Engineer: The target is a C1q domain-containing protein from Streptomyces: MTAVDFPYWSPRDLADAAKMNARVRDPLNQLANPARLAAAGVSTVKNVPDTGGFKTLAWDAVESSGGWTNTPDTFTVPTTGTYFVTGDFTALSPKDITRRPALVLTVVAQTGQGEKEWLRSYNSVIIPGTYLTCSLRGVVHATRGDRVSLRAFAVPGTGEWEVSAGSRTSSQLNHFSAVLLGGPA
The starting design is an 89-residue minibinder: HSFDEIDEMMEKAQEILKRIKKQLEKLAEAFESKDPAAFDIAFQNVKDLLEEYRKNKEKLVELADRHNEEQQRRFEELFDDDDDRHHHH

Folding the sequences together gives this model.
Amino acid sequence: MTAVDFPYWSPRDLADAAKMNARVRDPLNQLANPARLAAAGVSTVKNVPDTGGFKTLAWDAVESSGGWTNTPDTFTVPTTGTYFVTGDFTALSPKDITRRPALVLTVVAQTGQGEKEWLRSYNSVIIPGTYLTCSLRGVVHATRGDRVSLRAFAVPGTGEWEVSAGSRTSSQLNHFSAVLLGGPA
Amino acid sequence: HSFDEIDEMMEKAQEILKRIKKQLEKLAEAFESKDPAAFDIAFQNVKDLLEEYRKNKEKLVELADRHNEEQQRRFEELFDDDDDRHHHH
Repeated sequence: MTAVDFPYWSPRDLADAAKMNARVRDPLNQLANPARLAAAGVSTVKNVPDTGGFKTLAWDAVESSGGWTNTPDTFTVPTTGTYFVTGDFTALSPKDITRRPALVLTVVAQTGQGEKEWLRSYNSVIIPGTYLTCSLRGVVHATRGDRVSLRAFAVPGTGEWEVSAGSRTSSQLNHFSAVLLGGPA
Repeated sequence: HSFDEIDEMMEKAQEILKRIKKQLEKLAEAFESKDPAAFDIAFQNVKDLLEEYRKNKEKLVELADRHNEEQQRRFEELFDDDDDRHHHH
């Protein structure tokens, strides 16, 4: 079921350390040290558009292991498999809002079959002029080479949502992570 | 928003992986010391932990998928007044 199947081996296969390492230790270590990605801070994101589509988020710091290839806004999946994905993005709602607003966060991927929206989340405010964090959690099936990014926008579109200087650099208020759970199955 | 149950399942997954790492150390020690009883115990423990991980992963997938389908439906109901409603995974 997991991406790492433990091979059947005979007592003769346990006769040397190389077979033990290749058939038991190495596959289990790969499972226990999964490919992972963590991005934090969005200091170049000054506002969120409320018209014209989604804004792709560029991240200040990106840490990864297990073969991710990263730019500030695009993360390339290293291994086909199932990933647990988390994200948070925070913006300040305008004070002068005439309709119930929402902040939307999506995870999108450029795949071999075109662009796909993997996850979408929203949060809305009743009290204008307050910080709002939109958060997501999900499990996605990704193929090696898929190019992943996060996008945000505000709804409805009568004002711009600001990403304040105090919140932009916060790793608690603005982060994205992905961890390989298993693959390819 | 509360993701408490999903986050708890992910924390449990990480704890299971840490326990697997510990048993791998015991497997290596038993193999090097030529202790077949210790090897069998550690190997069985790894197998049990892998089954716990598999069950935990299945639950995590179920919870995450259900949550995201509900989020998508509620978003469409709030902002799409003319379109057909449909659910996504």
Where do they meet?

Analyst: Two binder helices lie across a largely hydrophobic surface that includes the target's Leu14, Met20 and Leu28 on helices, and Phe84, Tyr122 and Val139 on strands. Every structure and binding effect here is computed, and none is measured.

Engineer: Rate the first step: histidine in place of Asp7, asparagine in place of Leu24 and arginine in place of Leu27.

Analyst: Very harmful, the predictions say. In the binder's first helix, Asp7 pairs with target Arg137, Leu24 rests on target Leu28, and Leu27 grazes target Val24. The variant has no reliable bound structure. Losing both a salt bridge and hydrophobic packing may be why.

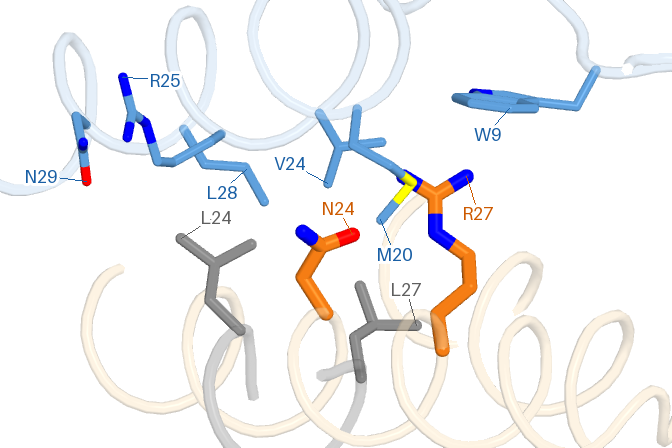
Asparagine in place of Leu24 and arginine in place of Leu27, old side chains gray and new orange, with target Val24 and Leu28 in blue. Each close-up shows one of several predicted models, with close polar atoms joined by dashes; the text follows the consensus of the predictions, so the two can differ.

Engineer: How does phenylalanine in place of Leu17 alter recognition?

Analyst: Predicted recognition worsens. The ring keeps leucine's contacts with target Leu31 and Ala32 and adds Pro34, but binder Met10 loses target Val179, and binder Asn68 loses its hydrogen bond. Despite gains elsewhere, the extra bulk may disturb the fit.

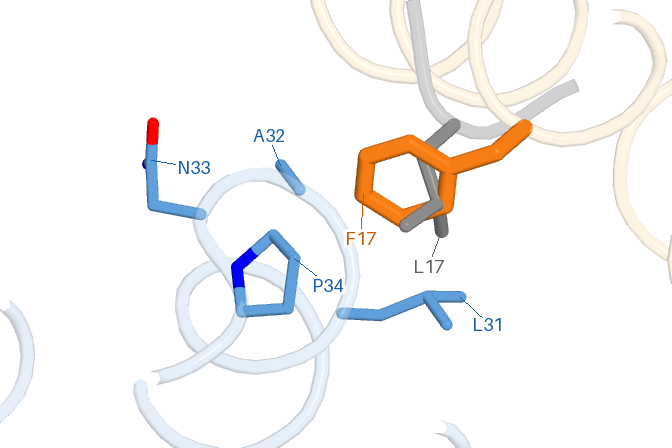
Phenylalanine in place of Leu17, with target Leu31, Ala32 and Pro34.

Engineer: Does binding rise with arginine in place of Met10 and tryptophan in place of Phe31?

Analyst: No, it is predicted to fall. Met10 lies against target Phe84, Val179 and Leu181, while arginine keeps only Phe84. Tryptophan retains target Leu14 but trades Ala17 and Met20 for Ala15. Either a charge on a nonpolar patch or an oversized ring could be responsible.

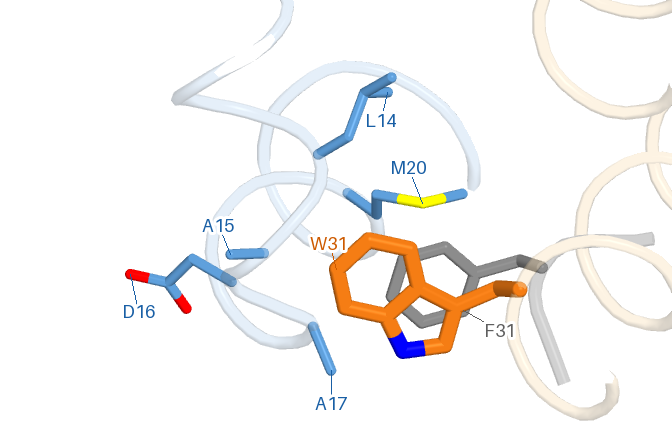
Tryptophan in place of Phe31, with target Leu14, Ala17 and Met20.

Engineer: Is aspartate in place of Lys21 favourable?

Analyst: No, unfavourable as modelled. Lysine hydrogen-bonds to the target's Asn33 and Ala32 backbone. Aspartate only brushes target Asn29, and its short acidic side chain probably cannot replace that donor.

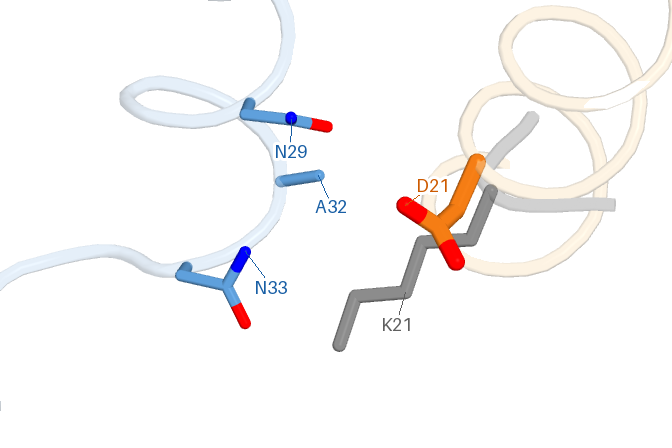
Aspartate in place of Lys21, with target Asn29, Ala32 and Asn33.

Engineer: Rate aspartate in place of Arg54, glutamine in place of Lys57 and leucine in place of Phe75.

Analyst: Very harmful, by prediction. On the binder's second helix, Arg54 has no lasting partner, Lys57 meets target Thr82 and Leu181, and Phe75 sits against target Val104, Arg120 and Tyr122. Lost packing is plausible, but no dependable complex emerges to show it.

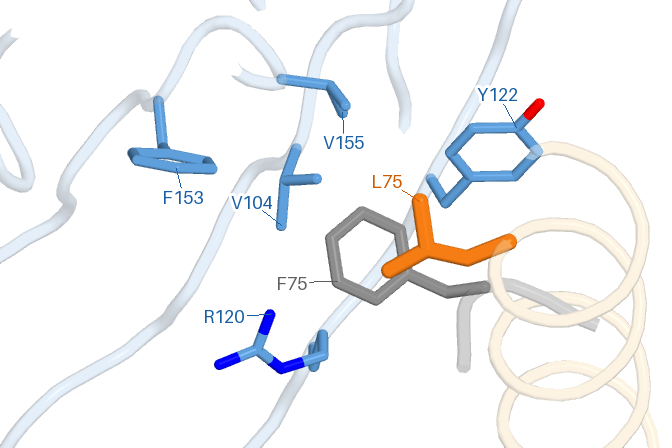
Leucine in place of Phe75, with target Val104, Arg120 and Tyr122.

Engineer: What does tyrosine in place of Ala28 do to recognition?

Analyst: Computed recognition is essentially unchanged. Alanine makes no consistent contact, and tyrosine merely skims target Asn21. The starting design remains the current lead.

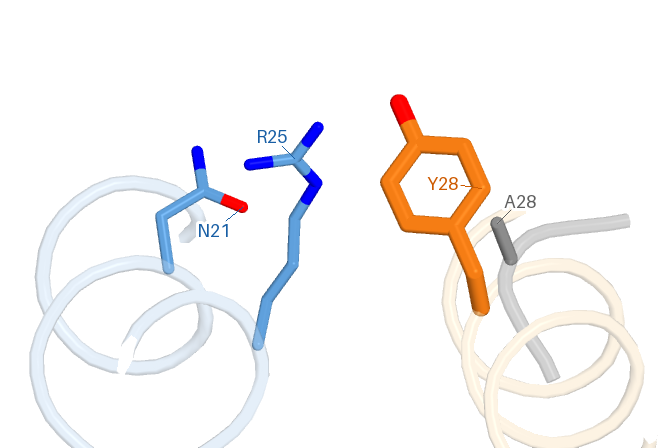
Tyrosine in place of Ala28, with target Asn21 and Arg25.

Engineer: Determine whether binding rises with isoleucine in place of Met10, glutamine in place of Leu27 and proline in place of Ala28.

Analyst: No, predicted binding falls sharply. The variant cannot be placed with confidence. Proline may break the first helix, and branched isoleucine may fit methionine's patch poorly, but the three effects cannot be separated.

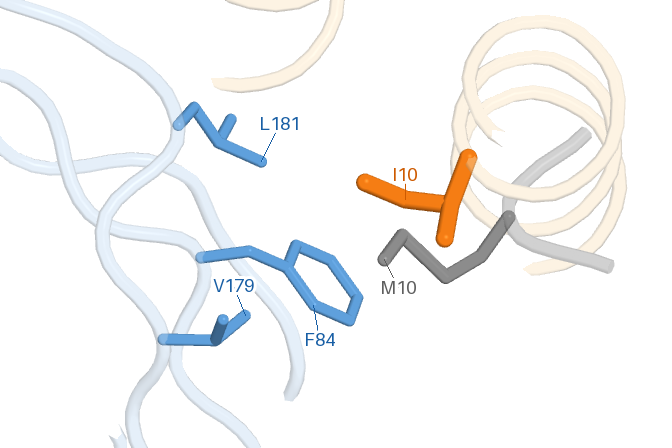
Isoleucine in place of Met10, with target Phe84, Val179 and Leu181.

Engineer: Could you say whether tyrosine in place of Leu78 is favourable?

Analyst: Yes, it is predicted to be, and this becomes the current lead. Leucine, late in the second helix, touches only target Tyr122. Tyrosine also reaches target Arg99, Arg100, Ala102 and Val155, hydrogen-bonding to Arg99 and the Arg100 backbone. A ring with a polar tip seems to suit this mixed pocket.

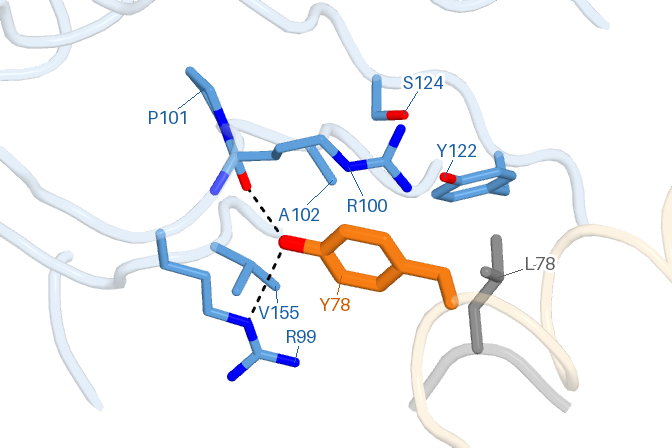
Tyrosine in place of Leu78, with target Arg99, Arg100, Tyr122 and Val155.

Engineer: Rate glutamate in place of Asp40.

Analyst: Neutral in the predictions, so it is not kept. Aspartate has no stable partner, and the longer acid only just reaches target Pro11.

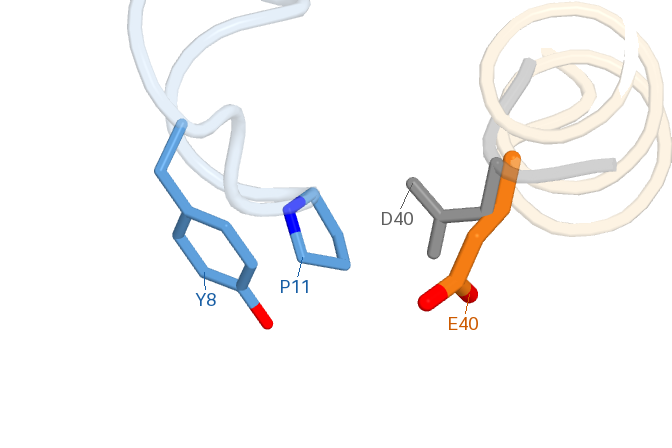
Glutamate in place of Asp40, with target Tyr8 and Pro11.

Engineer: How do aspartate in place of Gln72 and leucine in place of His88 alter recognition?

Analyst: Predicted recognition improves, and both join the current lead. Neither old residue engages the target steadily. Now Asp72 forms a salt bridge with target Arg120, while Leu88, near the binder's end, leans on target Phe153. Either or both could supply the gain.

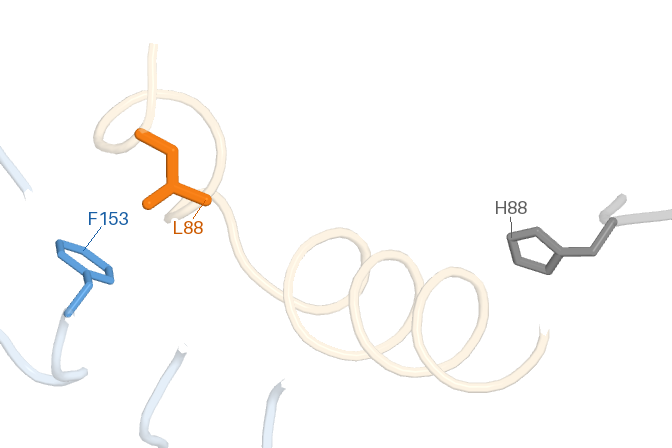
Leucine in place of His88 beside target Phe153, with the old binder overlaid on the new pose.

Engineer: Does binding rise with glutamate in place of Pro36?

Analyst: No, modelled binding stays about flat, so proline remains. At the start of the second helix, both touch target Pro11. Glutamate adds target Leu14, a nonpolar partner that probably offers an acid little.

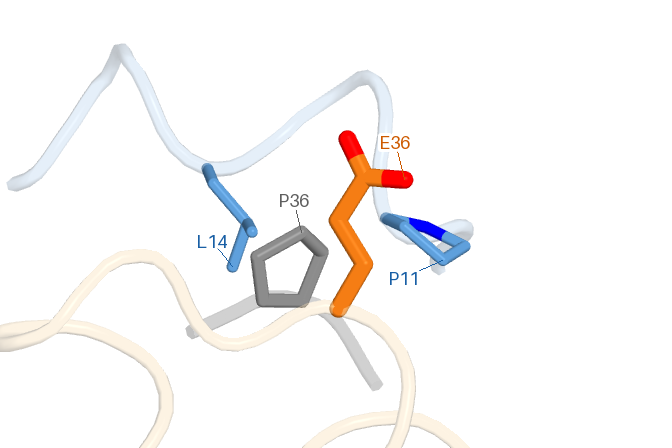
Glutamate in place of Pro36, with target Pro11 and Leu14.

Engineer: Is arginine in place of Asn68 a favourable replacement?

Analyst: No, it is expected to weaken binding. Asparagine hydrogen-bonds to the backbone of target Arg137, whereas arginine only grazes target Trp118, Leu119 and Val139. The short amide apparently has the reach this strand needs.

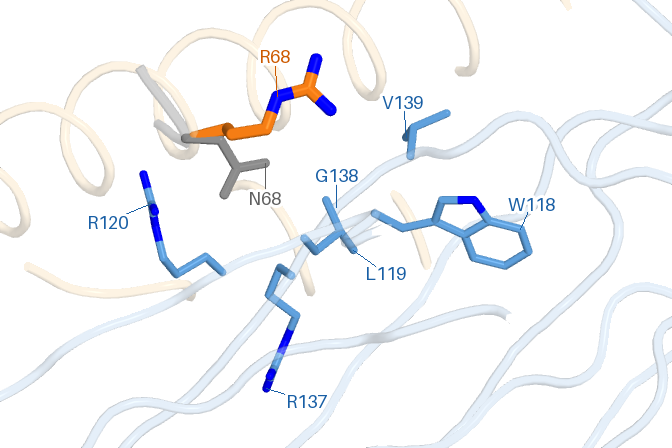
Arginine in place of Asn68, with target Trp118, Leu119, Arg137 and Val139.

Engineer: Rate glutamine in place of Arg74 with glutamate in place of Asp83.

Analyst: About neutral as computed, and neither is kept. Glutamine lies against target Tyr122 as arginine does, and neither acid at position 83 holds a contact.

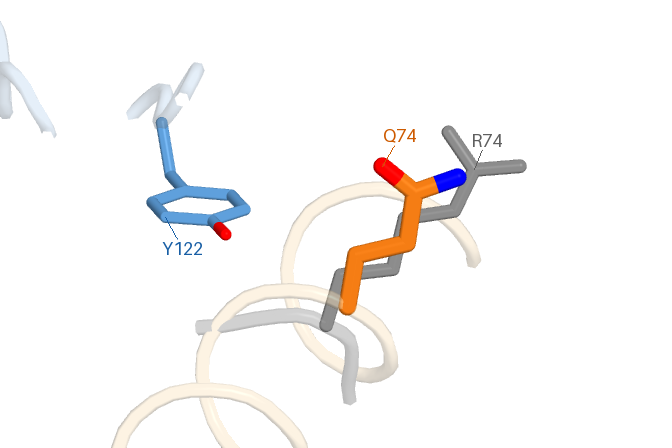
Glutamine in place of Arg74, with target Tyr122.

Engineer: How does recognition respond to glutamate in place of Gln14, lysine in place of Glu15 and isoleucine in place of Val61?

Analyst: It is predicted to improve, and all three enter the current lead. Position 14, previously unengaged, gains a salt bridge with target Arg36. Position 15 still lacks a partner, and isoleucine meets target Val139 as valine does. The charge pair is a plausible cause, though this step does not isolate it.

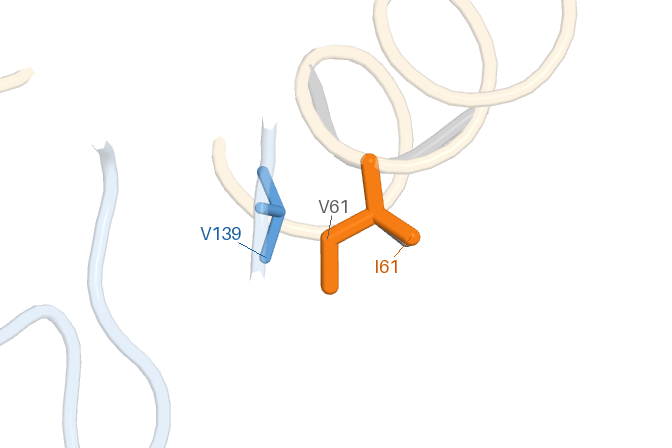
Isoleucine in place of Val61, with target Val139.

Engineer: Determine whether binding rises with tyrosine in place of Phe3, lysine in place of Phe39 and proline in place of Phe75.

Analyst: No, predicted binding falls. The binder shifts, and Tyr3 gains hydrogen bonds to the target's Ser121 and Ser135 backbone. However, lysine gives up Phe39's packing against target Trp9, Leu14 and Met20, only brushing Leu14, and proline loses Phe75's contacts and may bend the helix. Those losses probably outweigh the gains.

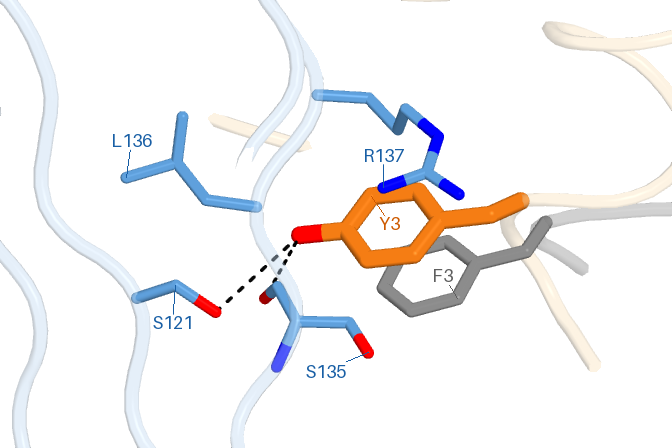
Tyrosine in place of Phe3, with target Ser121, Ser135 and Arg137.

Engineer: Is methionine in place of Phe75 favourable?

Analyst: Neither favourable nor harmful in the predictions, so phenylalanine stays. Methionine covers the same target Val104, Arg120 and Tyr122, although binder Asp72 loses its salt bridge. An aromatic ring seems dispensable here.

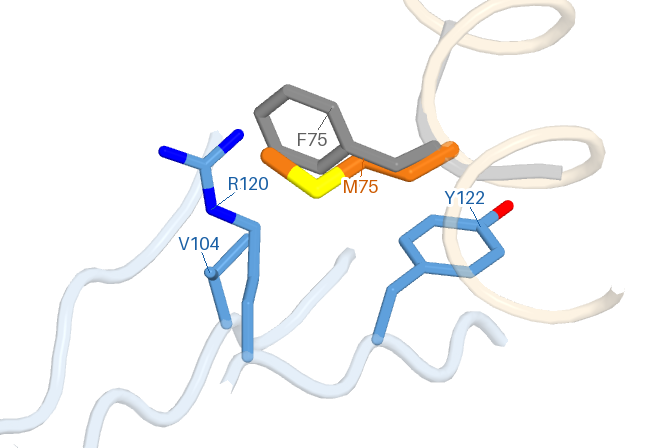
Methionine in place of Phe75, with target Val104, Arg120 and Tyr122.

Engineer: Rate valine in place of Phe3.

Analyst: Beneficial as modelled, and it is kept. Phenylalanine contacts target Ser135 and Arg137, while the smaller valine retains only Arg137. The contacts do not explain the gain.

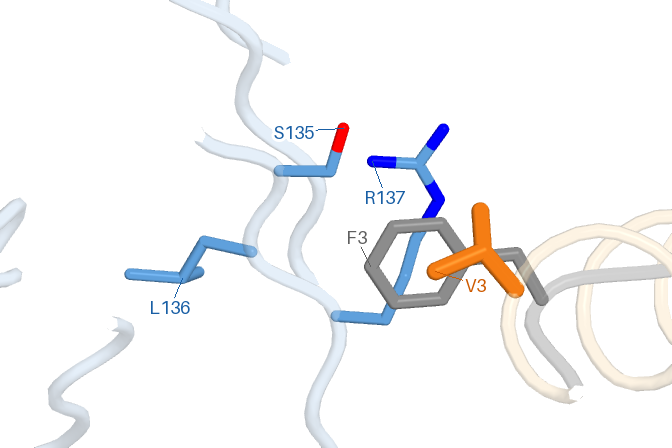
Valine in place of Phe3, with target Ser135, Leu136 and Arg137.

Engineer: Which design is best overall?

Analyst: The current lead, carrying Val3, Glu14, Lys15, Ile61, Asp72, Tyr78 and Leu88. It is predicted to bind far better than the start, with a confidently modelled interface: HSVDEIDEMMEKAEKILKRIKKQLEKLAEAFESKDPAAFDIAFQNVKDLLEEYRKNKEKLIELADRHNEEQDRRFEEYFDDDDDRHHLH

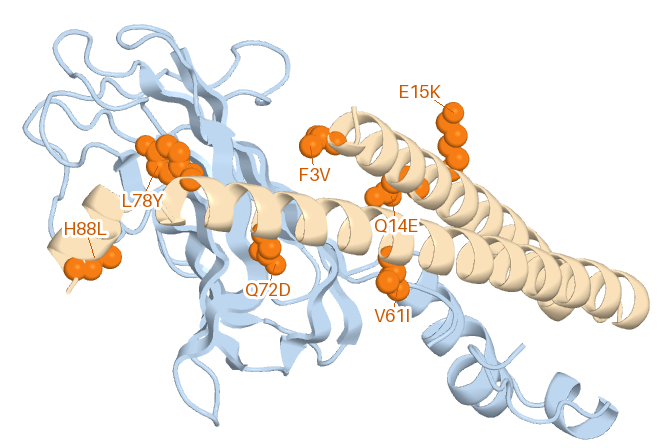
The final complex, target pale blue and binder pale orange, with side chains that differ from the start as orange spheres.

Engineer: What does this target want from a binder?

Analyst: The predictions favour hydrophobic side chains at binder positions 10 and 60 against target Phe84 and Leu181, at 24, 46 and 50 around target Leu28, and at 31 and 39 beside target Leu14. Position 75 takes phenylalanine or methionine. Tyrosine at 78 and valine at 3 each help as single replacements.

Around that core, they favour keeping the hydrogen bonds of binder Lys21 and Asn68. The best design also sets acids at 7, 14 and 72 opposite target Arg137, Arg36 and Arg120, though none is tested alone.

They disfavour phenylalanine at 17, aspartate at 21 and arginine at 68. Less certainly, since the evidence comes from combined replacements, they argue against charges on the hydrophobic patches and prolines within the helices.